Side-chain substitutions in a minibinder against a TetR-type protein

The target was an HTH TetR-type domain-containing protein. Its site was a helical surface rich in methionine, with charged and polar residues alongside.

Target sequence: MTTRKPRQTRAKVTVDTIIEAGFIAVALHGPSGTTTRHIAEIAGVSVGSLYEYFKNKEEIYDAMNHFFVREILDMITELTPTILQLELEPVIEMIFYTFSDLLKKNNDRYLTVLRYAGELQYDKYIPKIEQALMEVIMKYMMHNPKYLKINNLPVITYICINSGIFNVARHLILPNPYISFDEMVQGLTTMIMSYINTEMARSEEH

The 79-residue binder faced this site with helices 1 and 3.

Starting sequence: GVDDLDWDAYDPAEVDDRDELIEYAVALLRGFTEGDDDETRAVLRNLLRRFREADERGELNELGQRAYLLFQFLYPYRQ

Backbone model:
């Protein structure tokens, strides 16, 4: 008897295997030094079979970026029910640590994308991540409507999202020997909360 | 995008579904990010006018007031 759950198609399993092999190949050879033969060998497929799914290595790199973005979106979706039940400060810290854990997953797989971001053209995908975080922020504000009254909320949101993404990624890629990751997270969280609390106080004076 | 929703049918005086509200807000956000910015601004400007008029008449319920604030968040009132 077939199961109730949808089965992954053979094509999807093959595509995912090639994408995973792409991460491994780029970690070993860099984006410039990687060939489709490297990727096919790691994936355990023929080069001909690889070309059934991808025209060239650049298409594989694009798929790697989409896969990474999808992992971030899945992380955000999974966290959302918990986020909606927490005060803002622990939400901020939870997002930073969960994002850090995602980046280090599978032998720093996604740190490889960020390390080679220019060559992999990762910057094209940042707006998608920002959009996903903005969607969660809108849900959070509907559960916590006091934040909707902040006058400069779009500016605050932009700064907090972009500062968070940058500082977590930067510290993991190029760790500072004198400032721990925990100290960075604490400082950034304090900065964000101080900004929000100041703007809340200004909005309440009206 | 914004073309997928019936904006004229979304009544500021009868906001009663938080998930629907979020769907409309997400459509606007995606319109600014992935779609036609001028079209999205026009949709939002008209929506905000209708919410303002309903607010002036005392017709916004609690969720409607939150909706008005949320849609204002999407429109840059930066000074």
């Amino acid at each position: 008897m077939t199961t109730r759950k949808p089965r992954q198609t053979r094509a999807k399993v093959t595509v995912d295997t090639i994408i995973e092999a792409g991460f491994i190949a780029v970690a070993l050879h860099g984006p410039s030094g990687t060939t489709t033969r490297h990727i096919a060998e790691i994936a355990g497929v023929s080069v001909g079979s690889l070309y059934e799914y991808f025209k060239n290595k650049e298409e594989i790199y694009d798929a790697m970026n989409h896969f990474f973005v999808r992992e971030i979106l899945d992380m955000i979706t999974e966290l959302t029910p918990t986020i909606l039940q927490l005060e803002l400060e622990p939400v901020i810290e939870m997002i930073f640590y969960t994002f850090s854990d995602l980046l280090k997953k599978n032998n720093d797989r996604y740190l490889t994308v960020l390390r080679y971001a220019g060559e992999l053209q990762y910057d094209k995908y940042i707006p998608k991540i920002e959009q996903a975080l903005m969607e969660v922020i809108m849900k959070y504000m509907m559960h916590n409507p006091k934040y909707l009254k902040i006058n400069n909320l779009p500016v605050i949101t932009y700064i907090c999202i972009n500062s968070g993404i940058f500082n977590v990624a930067r510290h993991l890629i190029l760790p500072n020997p004198y400032i721990s990751f925990d100290e960075m997270v604490q400082g950034l969280t304090t900065m964000i909360m101080s900004y929000i609390n100041t703007e809340m106080a200004r909005s309440e004076e009206h | 995008g914004v073309d997928d929703l019936d904006w004229d049918a979304y009544d500021p005086a009868e906001v009663d579904d938080r998930d629907e509200l979020i769907e409309y807000a997400v459509a606007l956000l995606r319109g600014f990010t992935e779609g036609d910015d001028d079209e999205t601004r026009a949709v939002l400007r008209n929506l905000l006018r209708r919410f303002r008029e309903a607010d002036e008449r005392g017709e916004l319920n609690e969720l409607g007031q939150r909706a008005y604030l949320l849609f204002q968040f999407l429109y840059p009132y930066r000074q």

All structures and effects below were computed, and none was verified by experiment. Each trial modified the running best, and substitutions were carried forward only where stated.

1. With p.Arg66Ile and p.Arg78Val in helix 3, the binder was predicted to bind far less tightly. Arg66 had rested against target Met142 and Pro145, while Arg78 had no steady partner. The variant could not be placed reliably on the target, and neither substitution could be blamed alone.

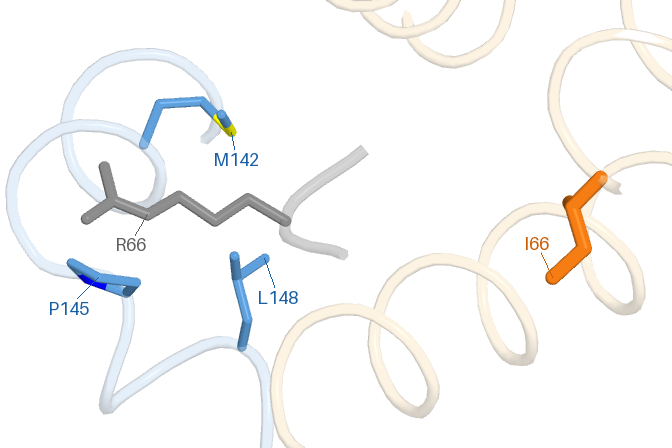
The p.Arg66Ile substitution overlaid on the earlier pose, with the old side chain gray, the new one orange, and target Met142, Pro145 and Leu148 blue. Throughout, dashed lines are the polar contacts of just the one model drawn; only those that persist from model to model count as bonds in the text.

2. With p.Leu21Val in place in helix 1, predicted binding rose sharply. Both side chains touched target Met142, and binder Glu34 lost its salt bridge to target Lys128, so the contacts did not explain the gain. The shorter valine may simply have fitted better. This variant became the running best.

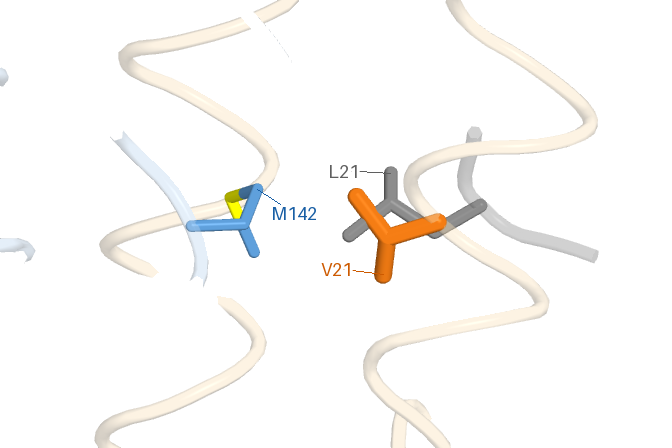
The p.Leu21Val substitution beside target Met142.

3. Against the running best, p.Arg18Thr in helix 1 kept computed affinity near baseline. Threonine still touched target Met142 but gave up arginine's packing and hydrogen bond with His143. Binder Arg66 gained a hydrogen bond to the target Met142 backbone, perhaps compensating.

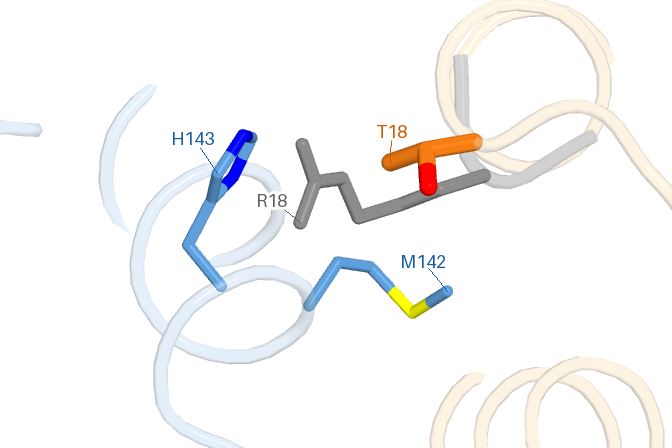
The p.Arg18Thr substitution with target Met142 and His143.

4. Together, p.Arg30Met in helix 1 and p.Leu69Lys in helix 3 rendered the binder far less potent in the prediction. Arg30 had touched target Gln131 and formed a salt bridge with Glu135, while Leu69 had lain against target Leu148. No dependable pose emerged. Removing a charge pair or putting a charge at a hydrophobic contact could each have hurt.

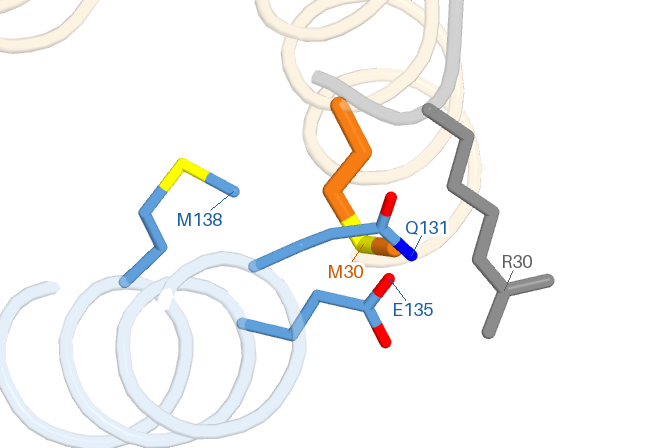
The p.Arg30Met substitution overlaid on the earlier pose, with target Gln131, Glu135 and Met138.

5. Upon p.Glu34Gln in helix 1, the modelled complex formed about as readily. Glutamine preserved glutamate's hydrogen bond to target Gln131, suggesting that this contact did not need a negative charge.

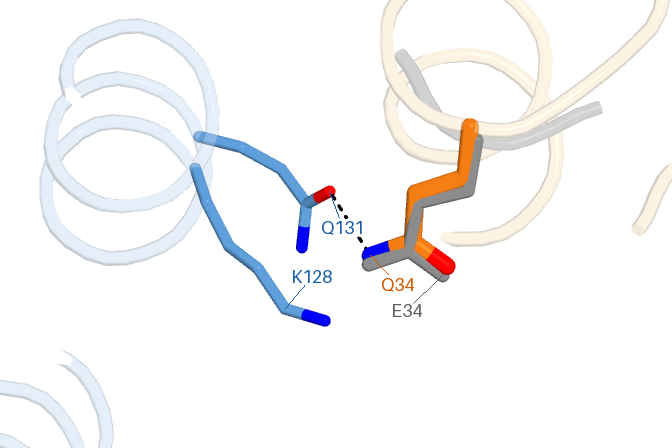
The p.Glu34Gln substitution with target Lys128 and Gln131.

6. According to the prediction, the variant with p.Tyr77Phe and p.Arg78Tyr in helix 3 bound better than the running best. Tyr77 had touched only target Pro154, whereas Phe77 also reached Met134 and Tyr158. Position 78 had no steady contact before or after. Binder Glu34 regained its salt bridge to target Lys128, and binder Phe73 left target Met138. Broader hydrophobic packing may have helped, but neither substitution could be credited alone. Both were carried forward.

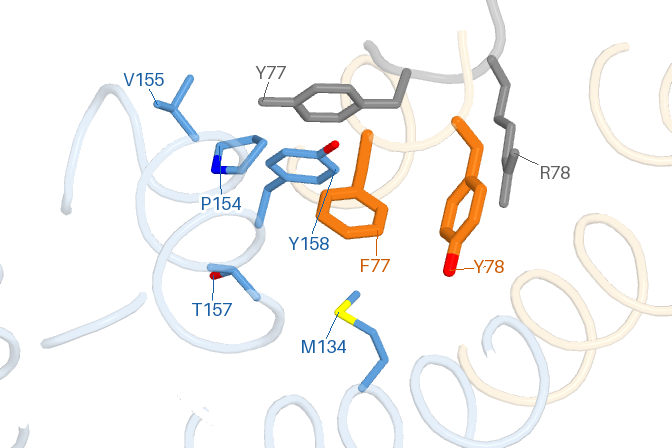
The p.Tyr77Phe and p.Arg78Tyr substitutions with target Met134, Pro154, Val155, Thr157 and Tyr158.

7. With p.Leu29Tyr in helix 1, the binder was expected to bind less tightly. Tyrosine retained leucine's contacts with target Gln131, Met134 and Met138 but lost Glu135. Other contacts shifted both ways, including binder Ala25 parting from target Met138. The larger ring probably disturbed a close fit.

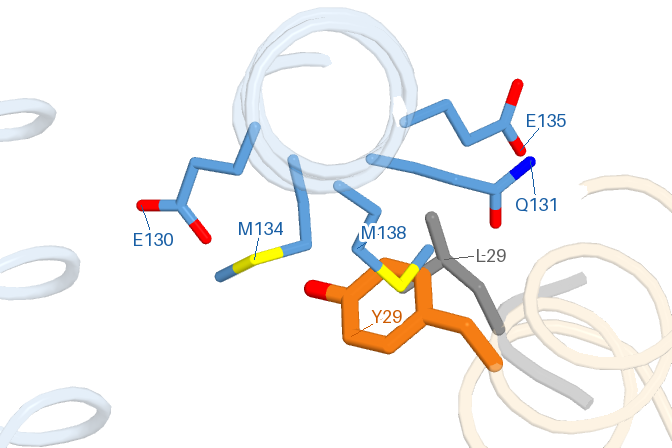
The p.Leu29Tyr substitution with target Glu130, Gln131, Met134, Glu135 and Met138.

8. With p.Ala67Phe in place in helix 3, computed binding fell steeply. Alanine had only grazed target Met142, and phenylalanine found no steady target partner. Binder Leu29 also lost target Gln131. These small changes hardly explained the drop, though the ring may have crowded the binder's own helices.

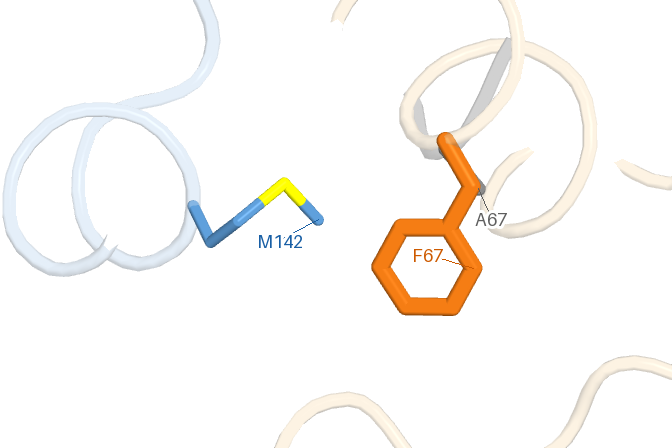
The p.Ala67Phe substitution near target Met142.

9. Relative to the running best, p.Pro76Gly in helix 3 raised predicted affinity. Proline had packed against target Pro154, which glycine merely brushed, so added contact was not the explanation. Removing proline's rigid ring may have let this end of the helix settle better. The substitution was kept.

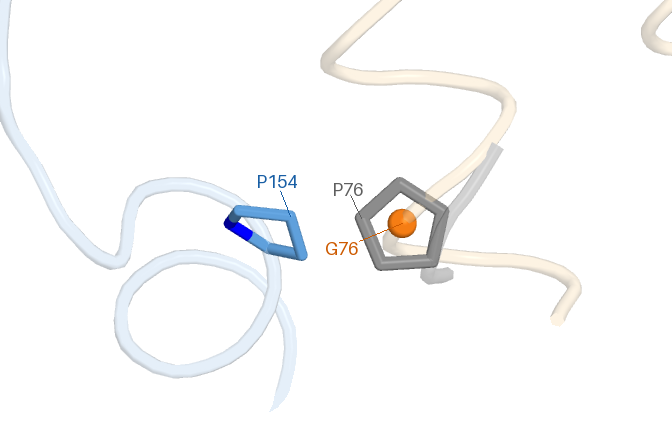
The p.Pro76Gly substitution beside target Pro154.

10. In helix 1, p.Ala25Thr rendered the binder less potent in the model. Both residues touched target Met138, but binder Leu29 and Glu34 lost their contacts with target Gln131, while binder Thr33 and Arg66 gained others. A branched side chain probably took too much room against the methionine.

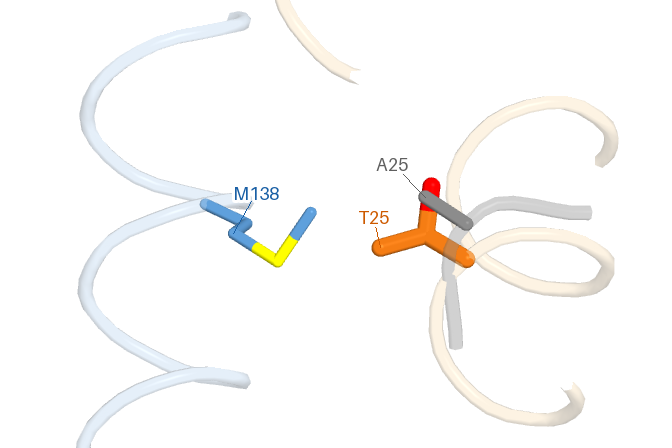
The p.Ala25Thr substitution beside target Met138.

11. Upon p.Ile22Phe in helix 1 and p.Phe73Gln in helix 3, the complex was predicted to form far less readily. Position 22 kept target Lys139 but traded Met142 for Glu135. Phe73 had packed among target Met134, Met141, Leu153, Pro154 and Thr157. Glutamine retained only Leu153, adding hydrogen bonds to the target backbone at Leu148 and Ile150. Losing the ring from this largely hydrophobic patch was a plausible cause, although the substitutions were not tested separately.

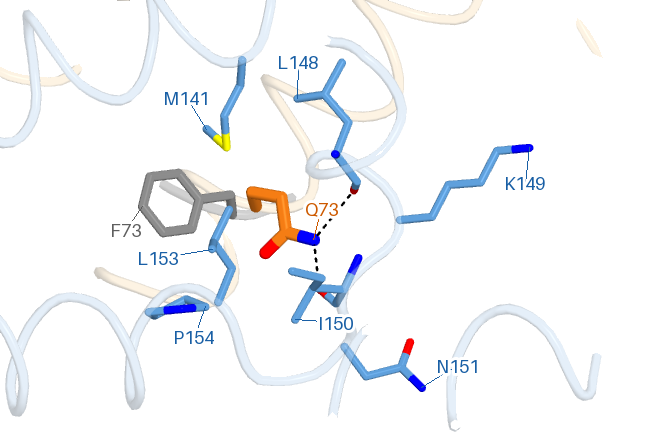
The p.Phe73Gln substitution with target Met141, Leu148, Lys149, Ile150, Asn151, Leu153 and Pro154.

12. The variant with p.Val2Ile in a loop and p.Phe32Leu in helix 1 was predicted to bind much like the running best. Neither position steadily touched the target before or after, which may explain the tolerance. New packing of binder Glu34 against target Gln131 and binder Tyr78 against target Met134 brought no evident benefit.

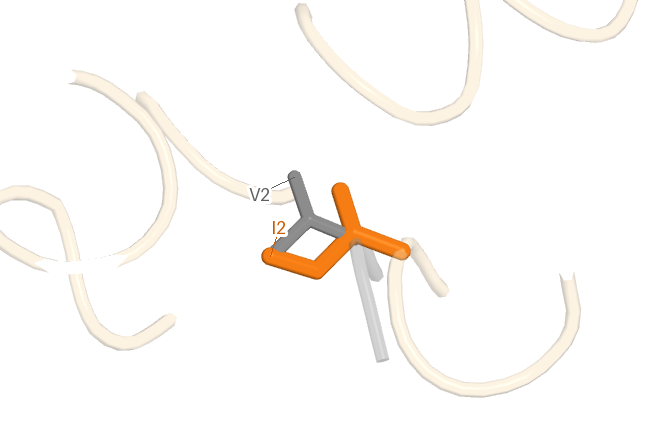
The p.Val2Ile substitution, with no target residue close enough to draw.

13. With p.Phe77Tyr in helix 3, the modelled binder held the target about as tightly. The ring kept its contacts with target Glu130, Met134, Pro154, Thr157 and Tyr158, and tyrosine added a hydrogen bond to Glu130. This reversal cautioned against attributing the gain in trial 6 to phenylalanine alone, although neighbouring position 76 had since changed.

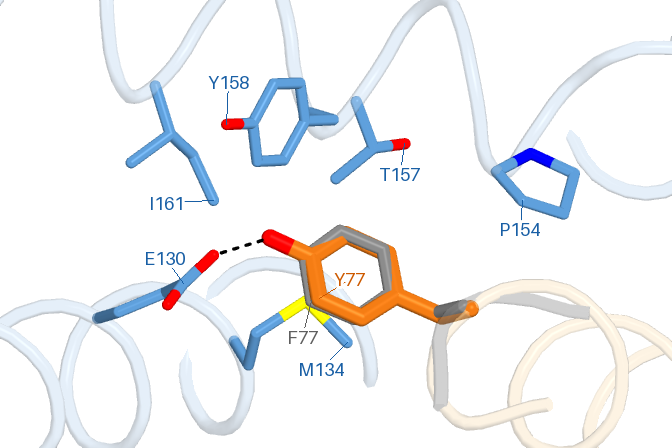
The p.Phe77Tyr substitution with target Glu130, Met134, Pro154, Thr157, Tyr158 and Ile161.

14. With p.Thr33Asn in place in helix 1, predicted binding stayed roughly level. Both small polar residues touched and hydrogen-bonded to target Gln131. Binder Glu34 lost its hydrogen bond to that glutamine, and binder Phe77 left target Glu130, apparently at little cost.

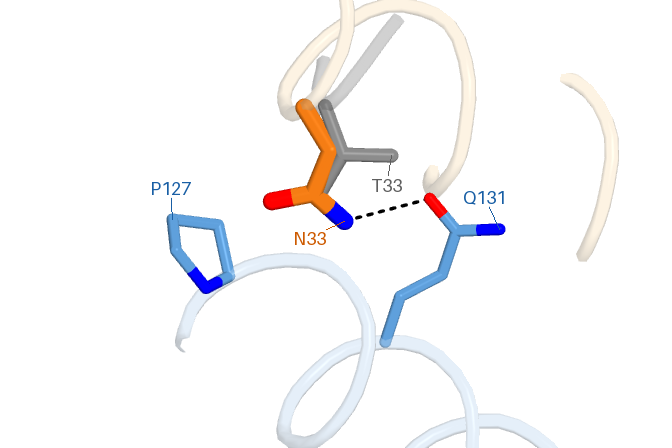
The p.Thr33Asn substitution with target Pro127 and Gln131.

15. With the running best as baseline, p.Ala25Val in helix 1 lowered computed affinity. Valine still touched target Met138, but binder Leu29 lost target Gln131 and Met138, and binder Arg30 lost its salt bridge to target Glu135. Since threonine had also hurt, bulk or branching seemed a likelier cause than polarity.

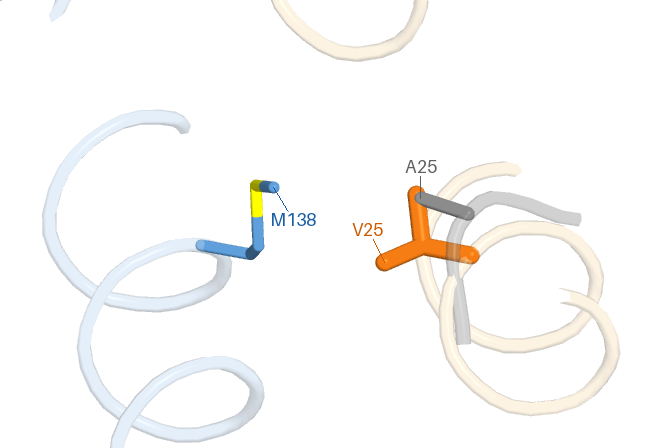
The p.Ala25Val substitution beside target Met138.

16. In helix 3, p.Leu70Tyr rendered the binder far less potent in the prediction. Tyrosine kept leucine's contacts with target Met138, Met142 and Leu148 and added a hydrogen bond to the Met138 backbone. However, binder Arg18 lost target His143, and binder Leu29 lost target Gln131, suggesting that the ring displaced helix 1.

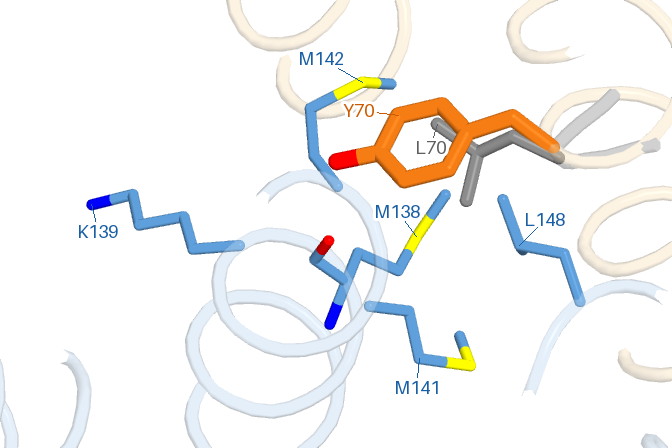
The p.Leu70Tyr substitution with target Met138, Lys139, Met141, Met142 and Leu148.

17. According to the prediction, the helix 3 variant p.Phe77Trp bound about as well as the running best. Tryptophan lost target Glu130 but kept Met134, Pro154, Thr157 and Tyr158, so this patch apparently had room for a larger ring.

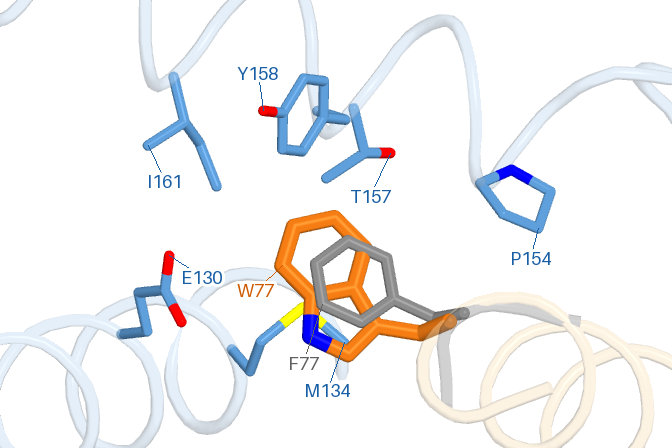
The p.Phe77Trp substitution with target Glu130, Met134, Pro154, Thr157, Tyr158 and Ile161.

The best design overall came from trial 9. It carried p.Leu21Val, p.Pro76Gly, p.Tyr77Phe and p.Arg78Tyr, and was predicted to bind far better than the start, with a confidently modelled interface.

Final sequence: GVDDLDWDAYDPAEVDDRDEVIEYAVALLRGFTEGDDDETRAVLRNLLRRFREADERGELNELGQRAYLLFQFLYGFYQ

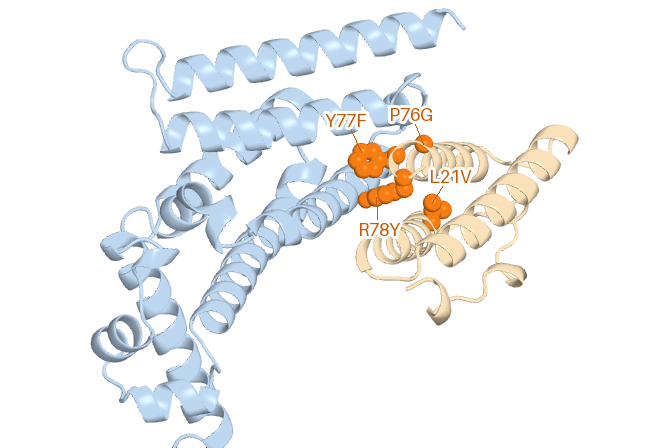
The final complex, with the target pale blue, the binder pale orange, and side chains differing from the start as orange spheres.

Against this target, the predictions favored a closely fitted hydrophobic face over Met134, Met138 and Met142. On the binder, that meant valine at 21, small alanine at 25, and leucine at 29 and 70. Binder Phe73 and an aromatic residue at 77 covered the patch around target Pro154, with phenylalanine, tyrosine and tryptophan serving similarly at 77. Glycine was preferred to proline at 76. Polar binder positions 18, 33 and 34 tolerated the polar replacements tried.

The predictions disfavored extra bulk at binder positions 25, 29, 67 and 70, even when it brought a new hydrogen bond. They also favored keeping binder Ile22, Arg30, Arg66, Leu69 and Phe73, though that evidence came only from paired substitutions.